The target is a DinB family protein from Viridibacillus.

Target sequence: MITKFEQAQNWVYSLKEYTEKDFFKPIENGKWSVAEIIAHLSFWDKYVLEAILPNMKQNTDIKSIDFQELNDQASNYALSGISVKSLIDQFVESRKRLVAELRTKSDAEFYVQFKINGDKIDPDSGAPFSMYSYISSFIWHDNHHKKQIIEFFNSKYTEDFQVK

Starting minibinder sequence: MSAEDEREVEELLARFRAEVERLSPEEAAEAFVRADAEYERRFGRRSTPEQLHLFRRDKMRIIMDIMGDGEEGERMKARRRELLE

Predicted complex (target, then binder):
């Protein structure tokens, strides 16, 4: 699990090969740009490390920030004039820190059950909330965003070179 | 997603609640999965993973409000696992 979660560093780092200005174009009308997605991943890594992970203890009800609030902060940051290189480097650093902390946890700690905002059940899996279910959901979200980003860049270059 | 899409999602949740109030735990699990499929069909291209997560969370809260986490809740969860396989 943790090794799979760590691997996001590699595919995000590889995005440095794409044209920087394309990072700031919405991947589709009404959706985030690639820059905003990278900032979103980085901001959530930091939030999880600082506010969520320390509280994953038996019988704790963890109060998690509203998704929209943190996601808006990440979007504003991505569009503030920061370079793509800095966005990517910050994500790699945030993921390294979070993975290092996860690697200090025992198998028993991964399955301690807690609540998020009063909910006992992780809605994605239907299982009780645990560190295992929480990180599994993040791996799924990473792979979803990876697919979005790769399809965006591939369709852009495919359309440019295809004869119709 | 647009404000109109958000309003449509709220309407979908209201219909889901009204439906589940009349359903067995097994039927509620089936309704949960059908509502996911409808959401993906109508909004999947315009929604985020976070919006899908929140939609699933709101449906699970509706089920827990109606059925609890006892025998009925366990039957619902068991049926949902079967449908996901």
């Amino acid at each position: 699990m943790i090794t799979k979660f760590e691997q996001a560093q590699n595919w995000v780092y590889s995005l440095k090969e794409y044209t920087e200005k394309d990072f700031f174009k919405p991947i589709e009308n009404g959706k985030w740009s690639v820059a905003e997605i990278i900032a979103h991943l980085s901001f959530w890594d930091k939030y999880v490390l600082e506010a969520i992970l320390p509280n994953m203890k038996q019988n704790t009800d963890i109060k998690s920030i509203d998704f929209q609030e943190l996601n808006d902060q990440a979007s504003n940051y991505a569009l503030s004039g920061i370079s793509v290189k800095s966005l990517i480097d910050q994500f790699v650093e945030s993921r390294k820190r979070l993975v290092a902390e996860l690697r200090t946890k025992s198998d028993a700690e991964f399955y301690v059950q807690f609540k998020i905002n009063g909910d006992k059940i992780d809605p994605d899996s239907g299982a009780p909330f645990s560190m295992y279910s929480y990180i599994s959901s993040f791996i799924w979200h990473d792979n979803h965003h990876k697919k979005q980003i790769i399809e965006f860049f591939n369709s852009k270059y495919t359309e440019d070179f295809q004869v119709k | 997603m647009s404000a109109e899409d958000e309003r449509e999602v709220e309407e979908l949740l209201a219909r889901f609640r009204a439906e589940v109030e009349r359903l067995s735990p097994e039927e509620a699990a089936e309704a949960f999965v059908r509502a996911d499929a409808e959401y993906e069909r109508r909004f999947g291209r315009r929604s985020t993973p976070e919006q899908l997560h929140l939609f699933r969370r709101d449906k699970m809260r509706i089920i827990m409000d109606i059925m609890g986490d006892g025998e009925e809740g366990e039957r619902m969860k068991a049926r949902r696992r079967e449908l996901l396989e």

All structures and binding effects here are predicted by computation, and none has been measured.

## Mutant 1: K77R

Is K77R likely to reinforce the interaction with the target? Yes, the prediction improves greatly. Lys77, in the binder's fourth helix, only grazes the target's Ile121 and Gly126, whereas Arg77 settles against Ile121. Both side chains are positive, so the gain probably comes from reach and packing surface. This mutant becomes the parent, the design on which further edits are made.

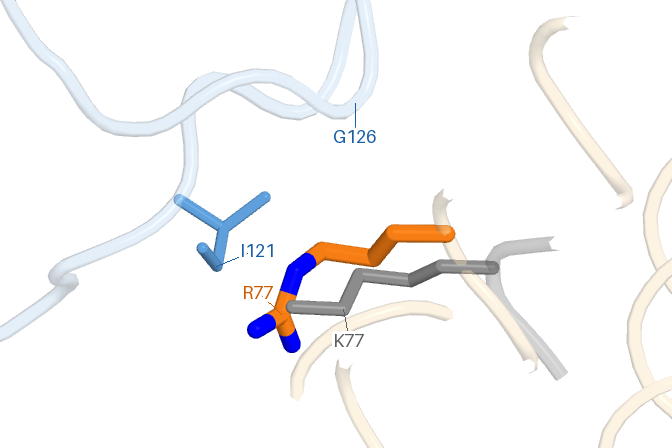
K77R near the target's Ile121 and Gly126, with the old side chain gray, the new one orange and target residues blue. These views use one predicted model apiece and draw its polar contacts as dashes; a bond that most other predictions lack is treated as absent in the text.

## Mutant 2: E50R+H53E

Does E50R+H53E hurt or help predicted binding? It hurts badly, leaving no reliable bound structure. In the parent's third helix, Glu50 and His53 both lie against the target's Phe67, and His53 also meets Pro123 and hydrogen-bonds to Asp124. A glutamate facing that aspartate could be repelled, although either edit may be responsible. The parent stays.

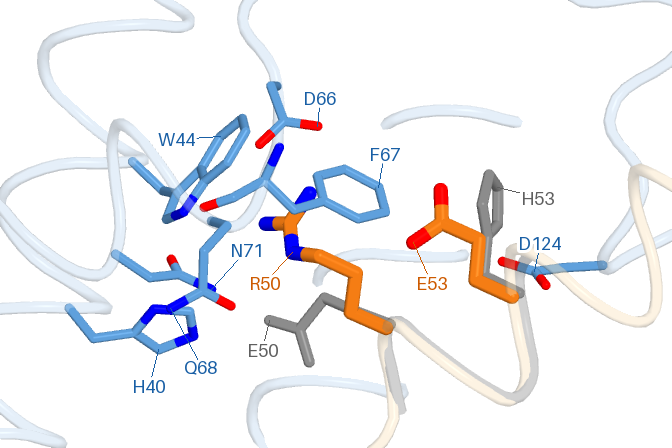
E50R+H53E laid onto the parent's pose, near the target's Phe67, Asn71 and Asp124.

## Mutant 3: L54Y+R77I

Is L54Y+R77I predicted to strengthen or weaken binding? To strengthen it. Binder Leu54, in the third helix, simply rests on the target's Phe67. Tyrosine keeps that contact and adds hydrogen bonds to the target's Asp66 and the backbone of Phe67. Ile77 still packs against target Ile121, a natural hydrophobic pairing.

Elsewhere, binder Arg81 gains the target's Gly126 and Ala127, while binder Arg45 and Pro49 let go of Lys31 and His141, respectively. The credit cannot be divided, and both edits carry forward.

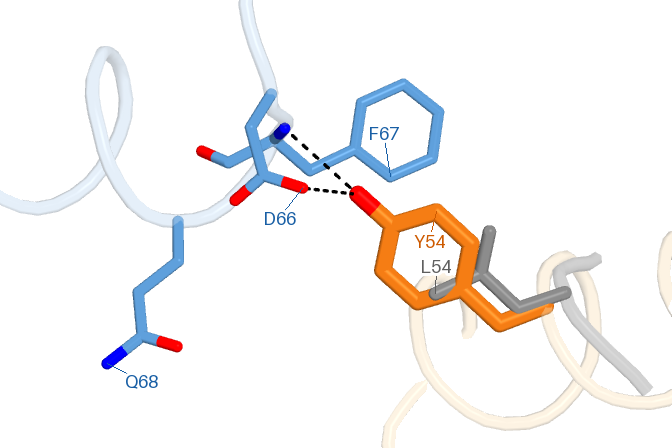
L54Y beside the target's Asp66, Phe67 and Gln68.

## Mutant 4: Y54L+M64Q

Would Y54L+M64Q hurt the binder's grip? No, predicted binding holds about steady. Back at leucine, binder position 54 keeps the target's Phe67 but gives up its hydrogen bonds. Position 64, in the same helix, has no lasting contact as either residue.

Binder Arg56 loses its salt bridge to the target's Asp124, while Arg45 and Glu50 gain hydrogen bonds to target Lys31 and His40, perhaps in compensation. Tyrosine thus appears dispensable here, but the parent keeps it.

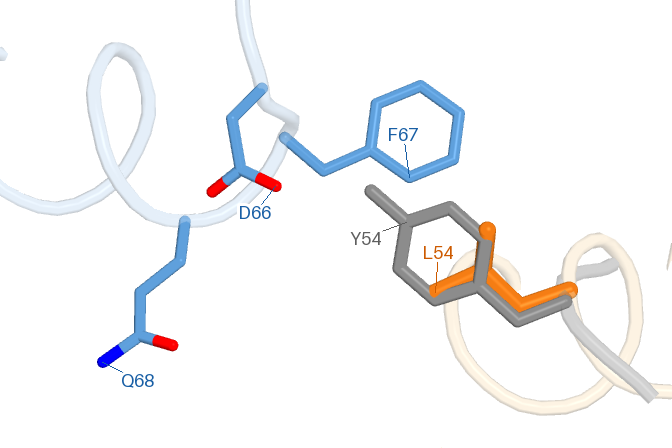
Y54L beside the target's Asp66, Phe67 and Gln68.

## Mutant 5: Y54E+R61M

Which word fits the predicted binding of Y54E+R61M, stronger or weaker? Weaker, by far, and the complex cannot be modelled with confidence. Glu54 would replace the binder's ring on target Phe67 with a negative charge near Asp66. Further along the third helix, methionine cannot reproduce Arg61's salt bridge to the target's Asp119 or its hydrogen bond to the Asn117 backbone. Either loss could matter, and neither edit is kept.

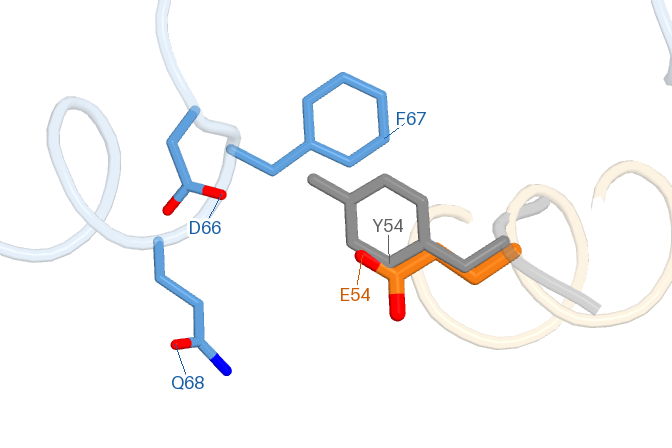
Y54E with the target's Asp66, Phe67 and Gln68.

## Mutant 6: D69E

Is the interaction likely to be reinforced by D69E? No, it is likely left as it is. Asp69, in a binder loop, lies against the target's Lys120 and forms a salt bridge with it. The longer glutamate keeps the bridge without the packing, so either acid seems to serve. The parent retains aspartate.

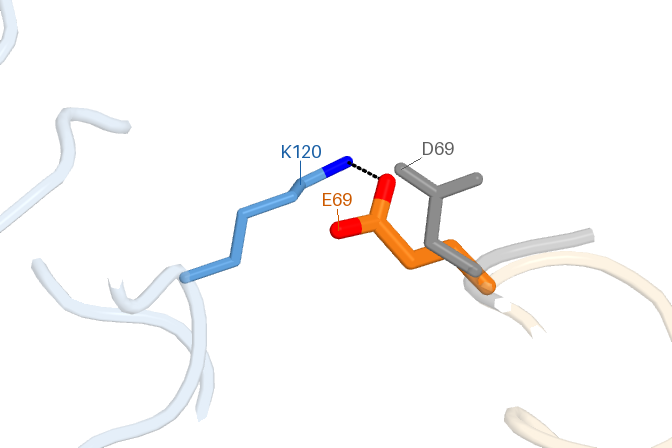
D69E opposite the target's Lys120.

## Mutant 7: R46H+R80H

Is R46H+R80H expected to hurt or help binding? It is expected to hurt. Arg80, in the binder's fourth helix, hydrogen-bonds to the backbone of the target's Pro123, while the shorter histidine merely brushes Gly126. In a binder loop, Arg46 has no stable contact, and His46 hardly reaches target Lys31.

Binder Arg45 and Glu50 pick up the target's Lys31 and Asn71, without rescuing the mutant. The lost bond at position 80 is a plausible cause, though untested alone. The parent stands.

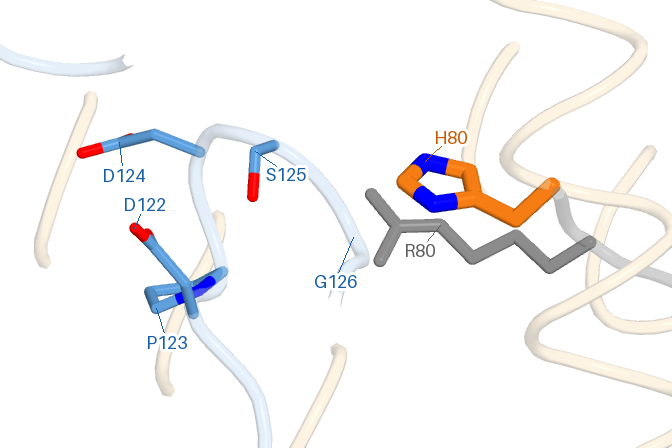
R80H beside the target loop from Asp122 to Gly126.

## Mutant 8: R81S

Should we predict stronger or weaker binding from R81S? Much weaker. Arg81, in the binder's fourth helix, lies across the target's Gly126 and Ala127, and serine makes no lasting contact. This edit comes alone, so the cost belongs to position 81. Those small, uncharged target residues suggest that arginine's length matters for covering the loop. Arg81 stays.

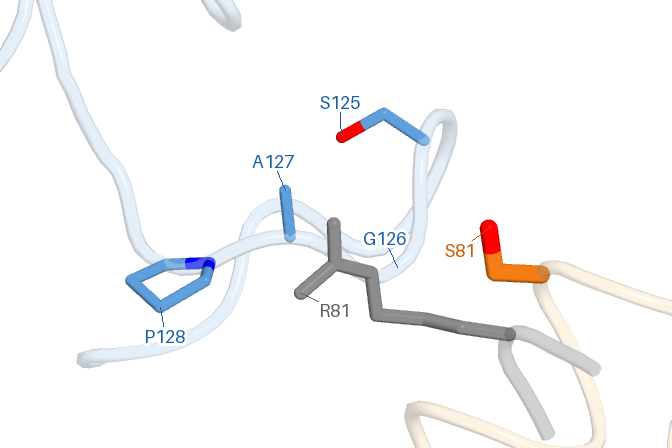
R81S near the target's Ser125, Gly126, Ala127 and Pro128.

## Mutant 9: D69E+R80Y

Would D69E+R80Y loosen the binder's grip? No, it is predicted to tighten it. Binder Glu69 keeps both the packing and the salt bridge with target Lys120. Tyr80 preserves arginine's hydrogen bond to the target's Pro123 backbone and adds packing on Gly126, where the lack of a side chain leaves room for a ring.

Binder Arg56 and Leu84 now pack against the target's Asp124 and Ser125, and Met60 shifts from Ile121 to Pro123. Since D69E alone made little difference on this same parent, R80Y probably supplies the gain. Both edits enter the new parent.

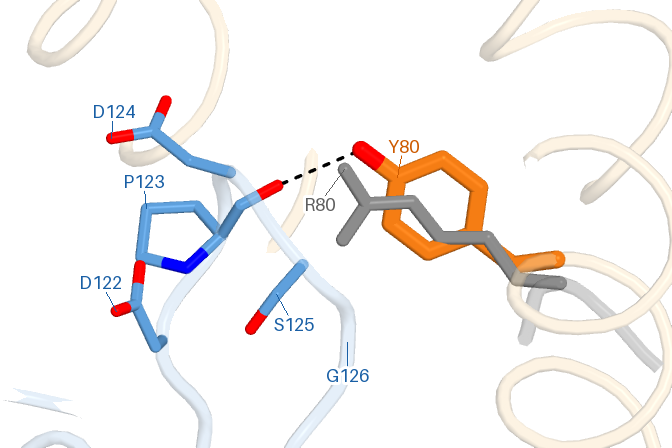
R80Y against the target loop from Asp122 to Gly126.

## Mutant 10: R46E+Y54F

Stronger or weaker: what is the prediction for R46E+Y54F? Far weaker. Binder Phe54 still rests on the target's Phe67 but, lacking a hydroxyl, loses the hydrogen bonds to Asp66 and the Phe67 backbone. Binder position 46 only skims target Lys31 with either charge, and Met60 regains target Ile121.

It is tempting to blame the hydroxyl, yet Leu54 lacks it too and was tolerated in mutant 4. The charge reversal may contribute, but the contacts do not explain so large a drop. The parent is unchanged.

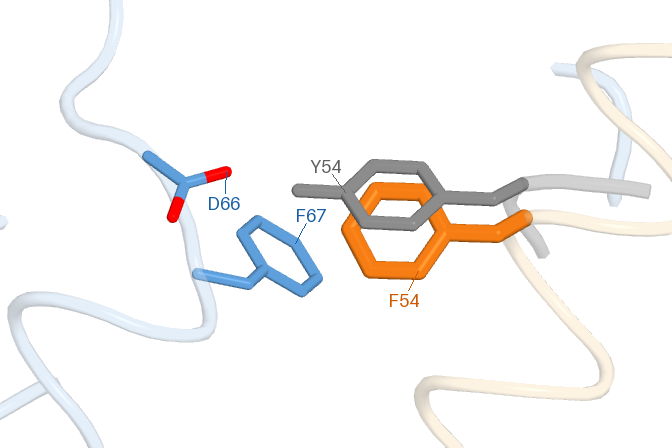
Y54F beside the target's Asp66 and Phe67.

## Mutant 11: E50W+H53Y

Is E50W+H53Y likely to reinforce the interaction? No, the prediction scarcely moves. Where binder Glu50 meets only the target's Phe67, tryptophan also spreads over Trp32 and Asn71 and hydrogen-bonds to Gln68. Binder Tyr53 keeps the target's Phe67 and Pro123 but loses histidine's hold on Asp124. Binder Arg45 also regains its bond to target Lys31. Gains and losses may cancel, and the parent remains.

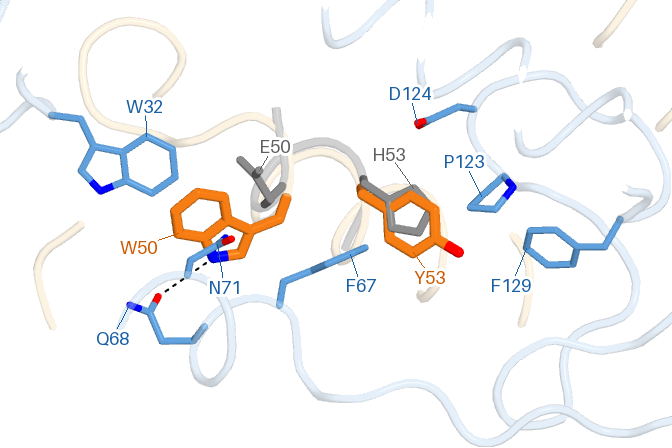
E50W+H53Y among the target's Trp32, Phe67, Gln68, Asn71, Pro123 and Asp124.

## Mutant 12: F32L+L84F

Does F32L+L84F help or hurt in the prediction? It hurts severely. Phe32, in the binder's second helix, makes glancing contact with the target's Pro123, which leucine loses. Near the binder's end, Phe84 sits on target Ser125 as Leu84 did.

The larger changes are indirect. Binder His53 and Arg56 stop packing on target Asp124, and Tyr80 loses its bond to the Pro123 backbone. Meanwhile, binder Met60 and Met64 gain target Ile121, and Arg61 packs against Asp119. Either edit may have shifted how the binder cradles this loop, and both are dropped.

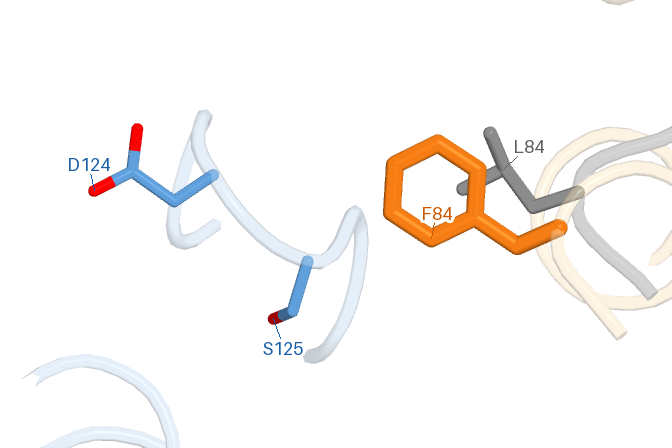
L84F next to the target's Asp124 and Ser125.

## Mutant 13: F32Y

Is F32Y predicted to strengthen or weaken binding? Neither, as it stays about the same. The added hydroxyl turns the binder's faint contact with target Pro123 into a hydrogen bond to its backbone, and binder Tyr80 gains one to the Asp124 backbone. Such bonds replace bonds to water, which may be why they bring no clear benefit. The parent keeps Phe32.

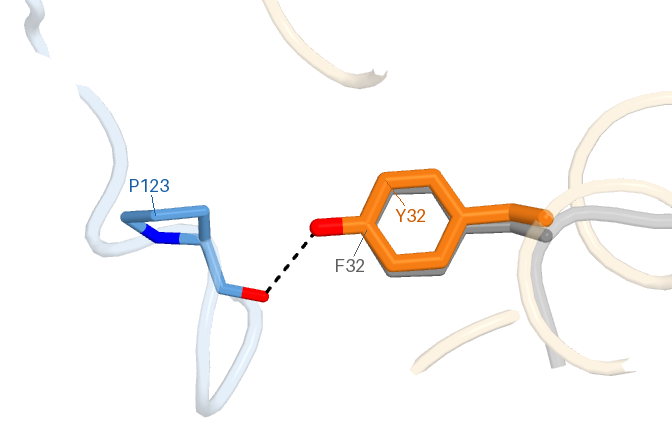
F32Y near the target's Pro123.

## Mutant 14: P49V+E69G

Would P49V+E69G hurt the binder's hold on the target? No, the modelled hold improves. Early in the binder's third helix, Val49 packs against the target's Trp140 and His144 just as proline did. Gly69 gives up contact with target Lys120, salt bridge included.

The contacts do not account for the gain. Valine may fit the rings better, or glycine may relax the binder's loop. This mutant becomes the parent, with both edits.

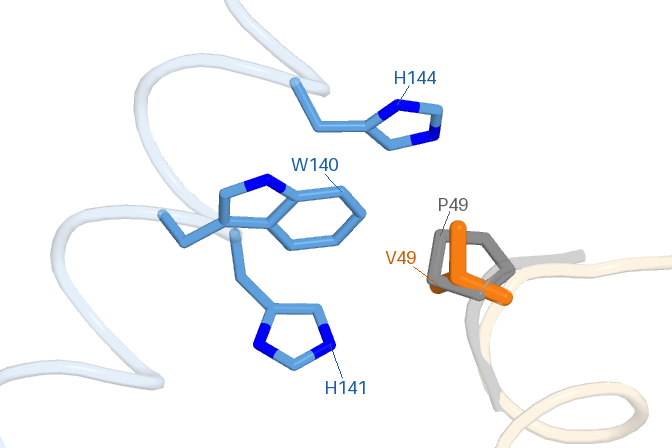
P49V facing the target's Trp140, His141 and His144.

## Mutant 15: R56H+R57F

Is predicted binding stronger or weaker with R56H+R57F? Much weaker, with no dependable placement of the binder. In the parent's third helix, both arginines lie against the target's Pro123, and Arg56 also packs and forms a salt bridge with Asp124. Histidine is shorter and mostly uncharged, while phenylalanine is bulky and nonpolar. Lost charge or poor fit could explain the result, and both arginines stay.

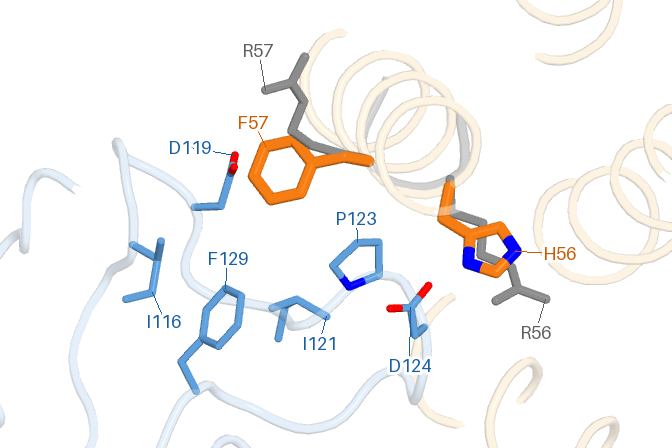
R56H+R57F laid onto the parent's pose, near the target's Asp119, Ile121, Pro123 and Asp124.

## Mutant 16: V49M

Is V49M likely to reinforce the interaction? No, it probably leaves it unchanged. The binder's longer Met49 keeps the target's Trp140 and His144 and also reaches His141. Valine apparently covers enough of this patch already, and it is retained.

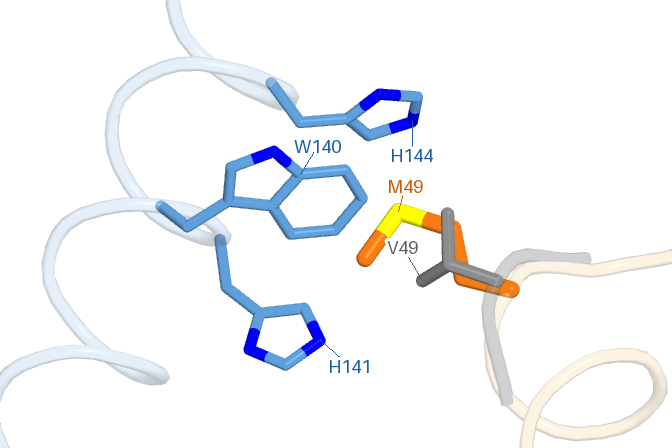
V49M facing the target's Trp140, His141 and His144.

## What the predictions favor

The best design is mutant 14, which differs from the start by P49V+L54Y+D69G+K77I+R80Y. Its predicted binding is far better, and its interface is modelled with confidence.

Final sequence: MSAEDEREVEELLARFRAEVERLSPEEAAEAFVRADAEYERRFGRRSTVEQLHYFRRDKMRIIMDIMGGGEEGERMIARYRELLE

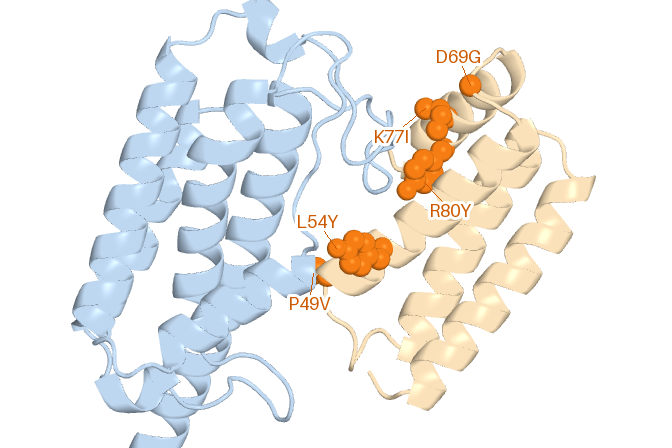
The final complex, with the target pale blue, the binder pale orange and the side chains that differ from the start as orange spheres.

Above all, the predictions favor close coverage of the target loop from Asn117 to Ala127. The binder's fourth helix supplies a side chain that packs on Ile121 (isoleucine or arginine at 77), a ring that can hydrogen-bond to the Pro123 backbone (Tyr80), and a long side chain over Gly126 and Ala127 (Arg81). From the binder's third helix, His53 and Arg56 engage the target's Asp124, Arg57 and Met60 cover Pro123, and Arg61 pairs with Asp119.

Beyond that loop, the predictions favor tyrosine or leucine at binder position 54 against the target's Phe67, and valine or methionine at 49 against Trp140 and His144. The salt bridge to target Lys120 appears expendable.

The clearest thing to avoid is shortening binder Arg81 to serine. Paired edits also caution against placing acids near the target's Asp66 or Asp124, replacing the binder's arginines at 46, 56, 57 and 61, and changing Phe32 and Leu84 together. Extra contacts alone often leave predicted binding where it was.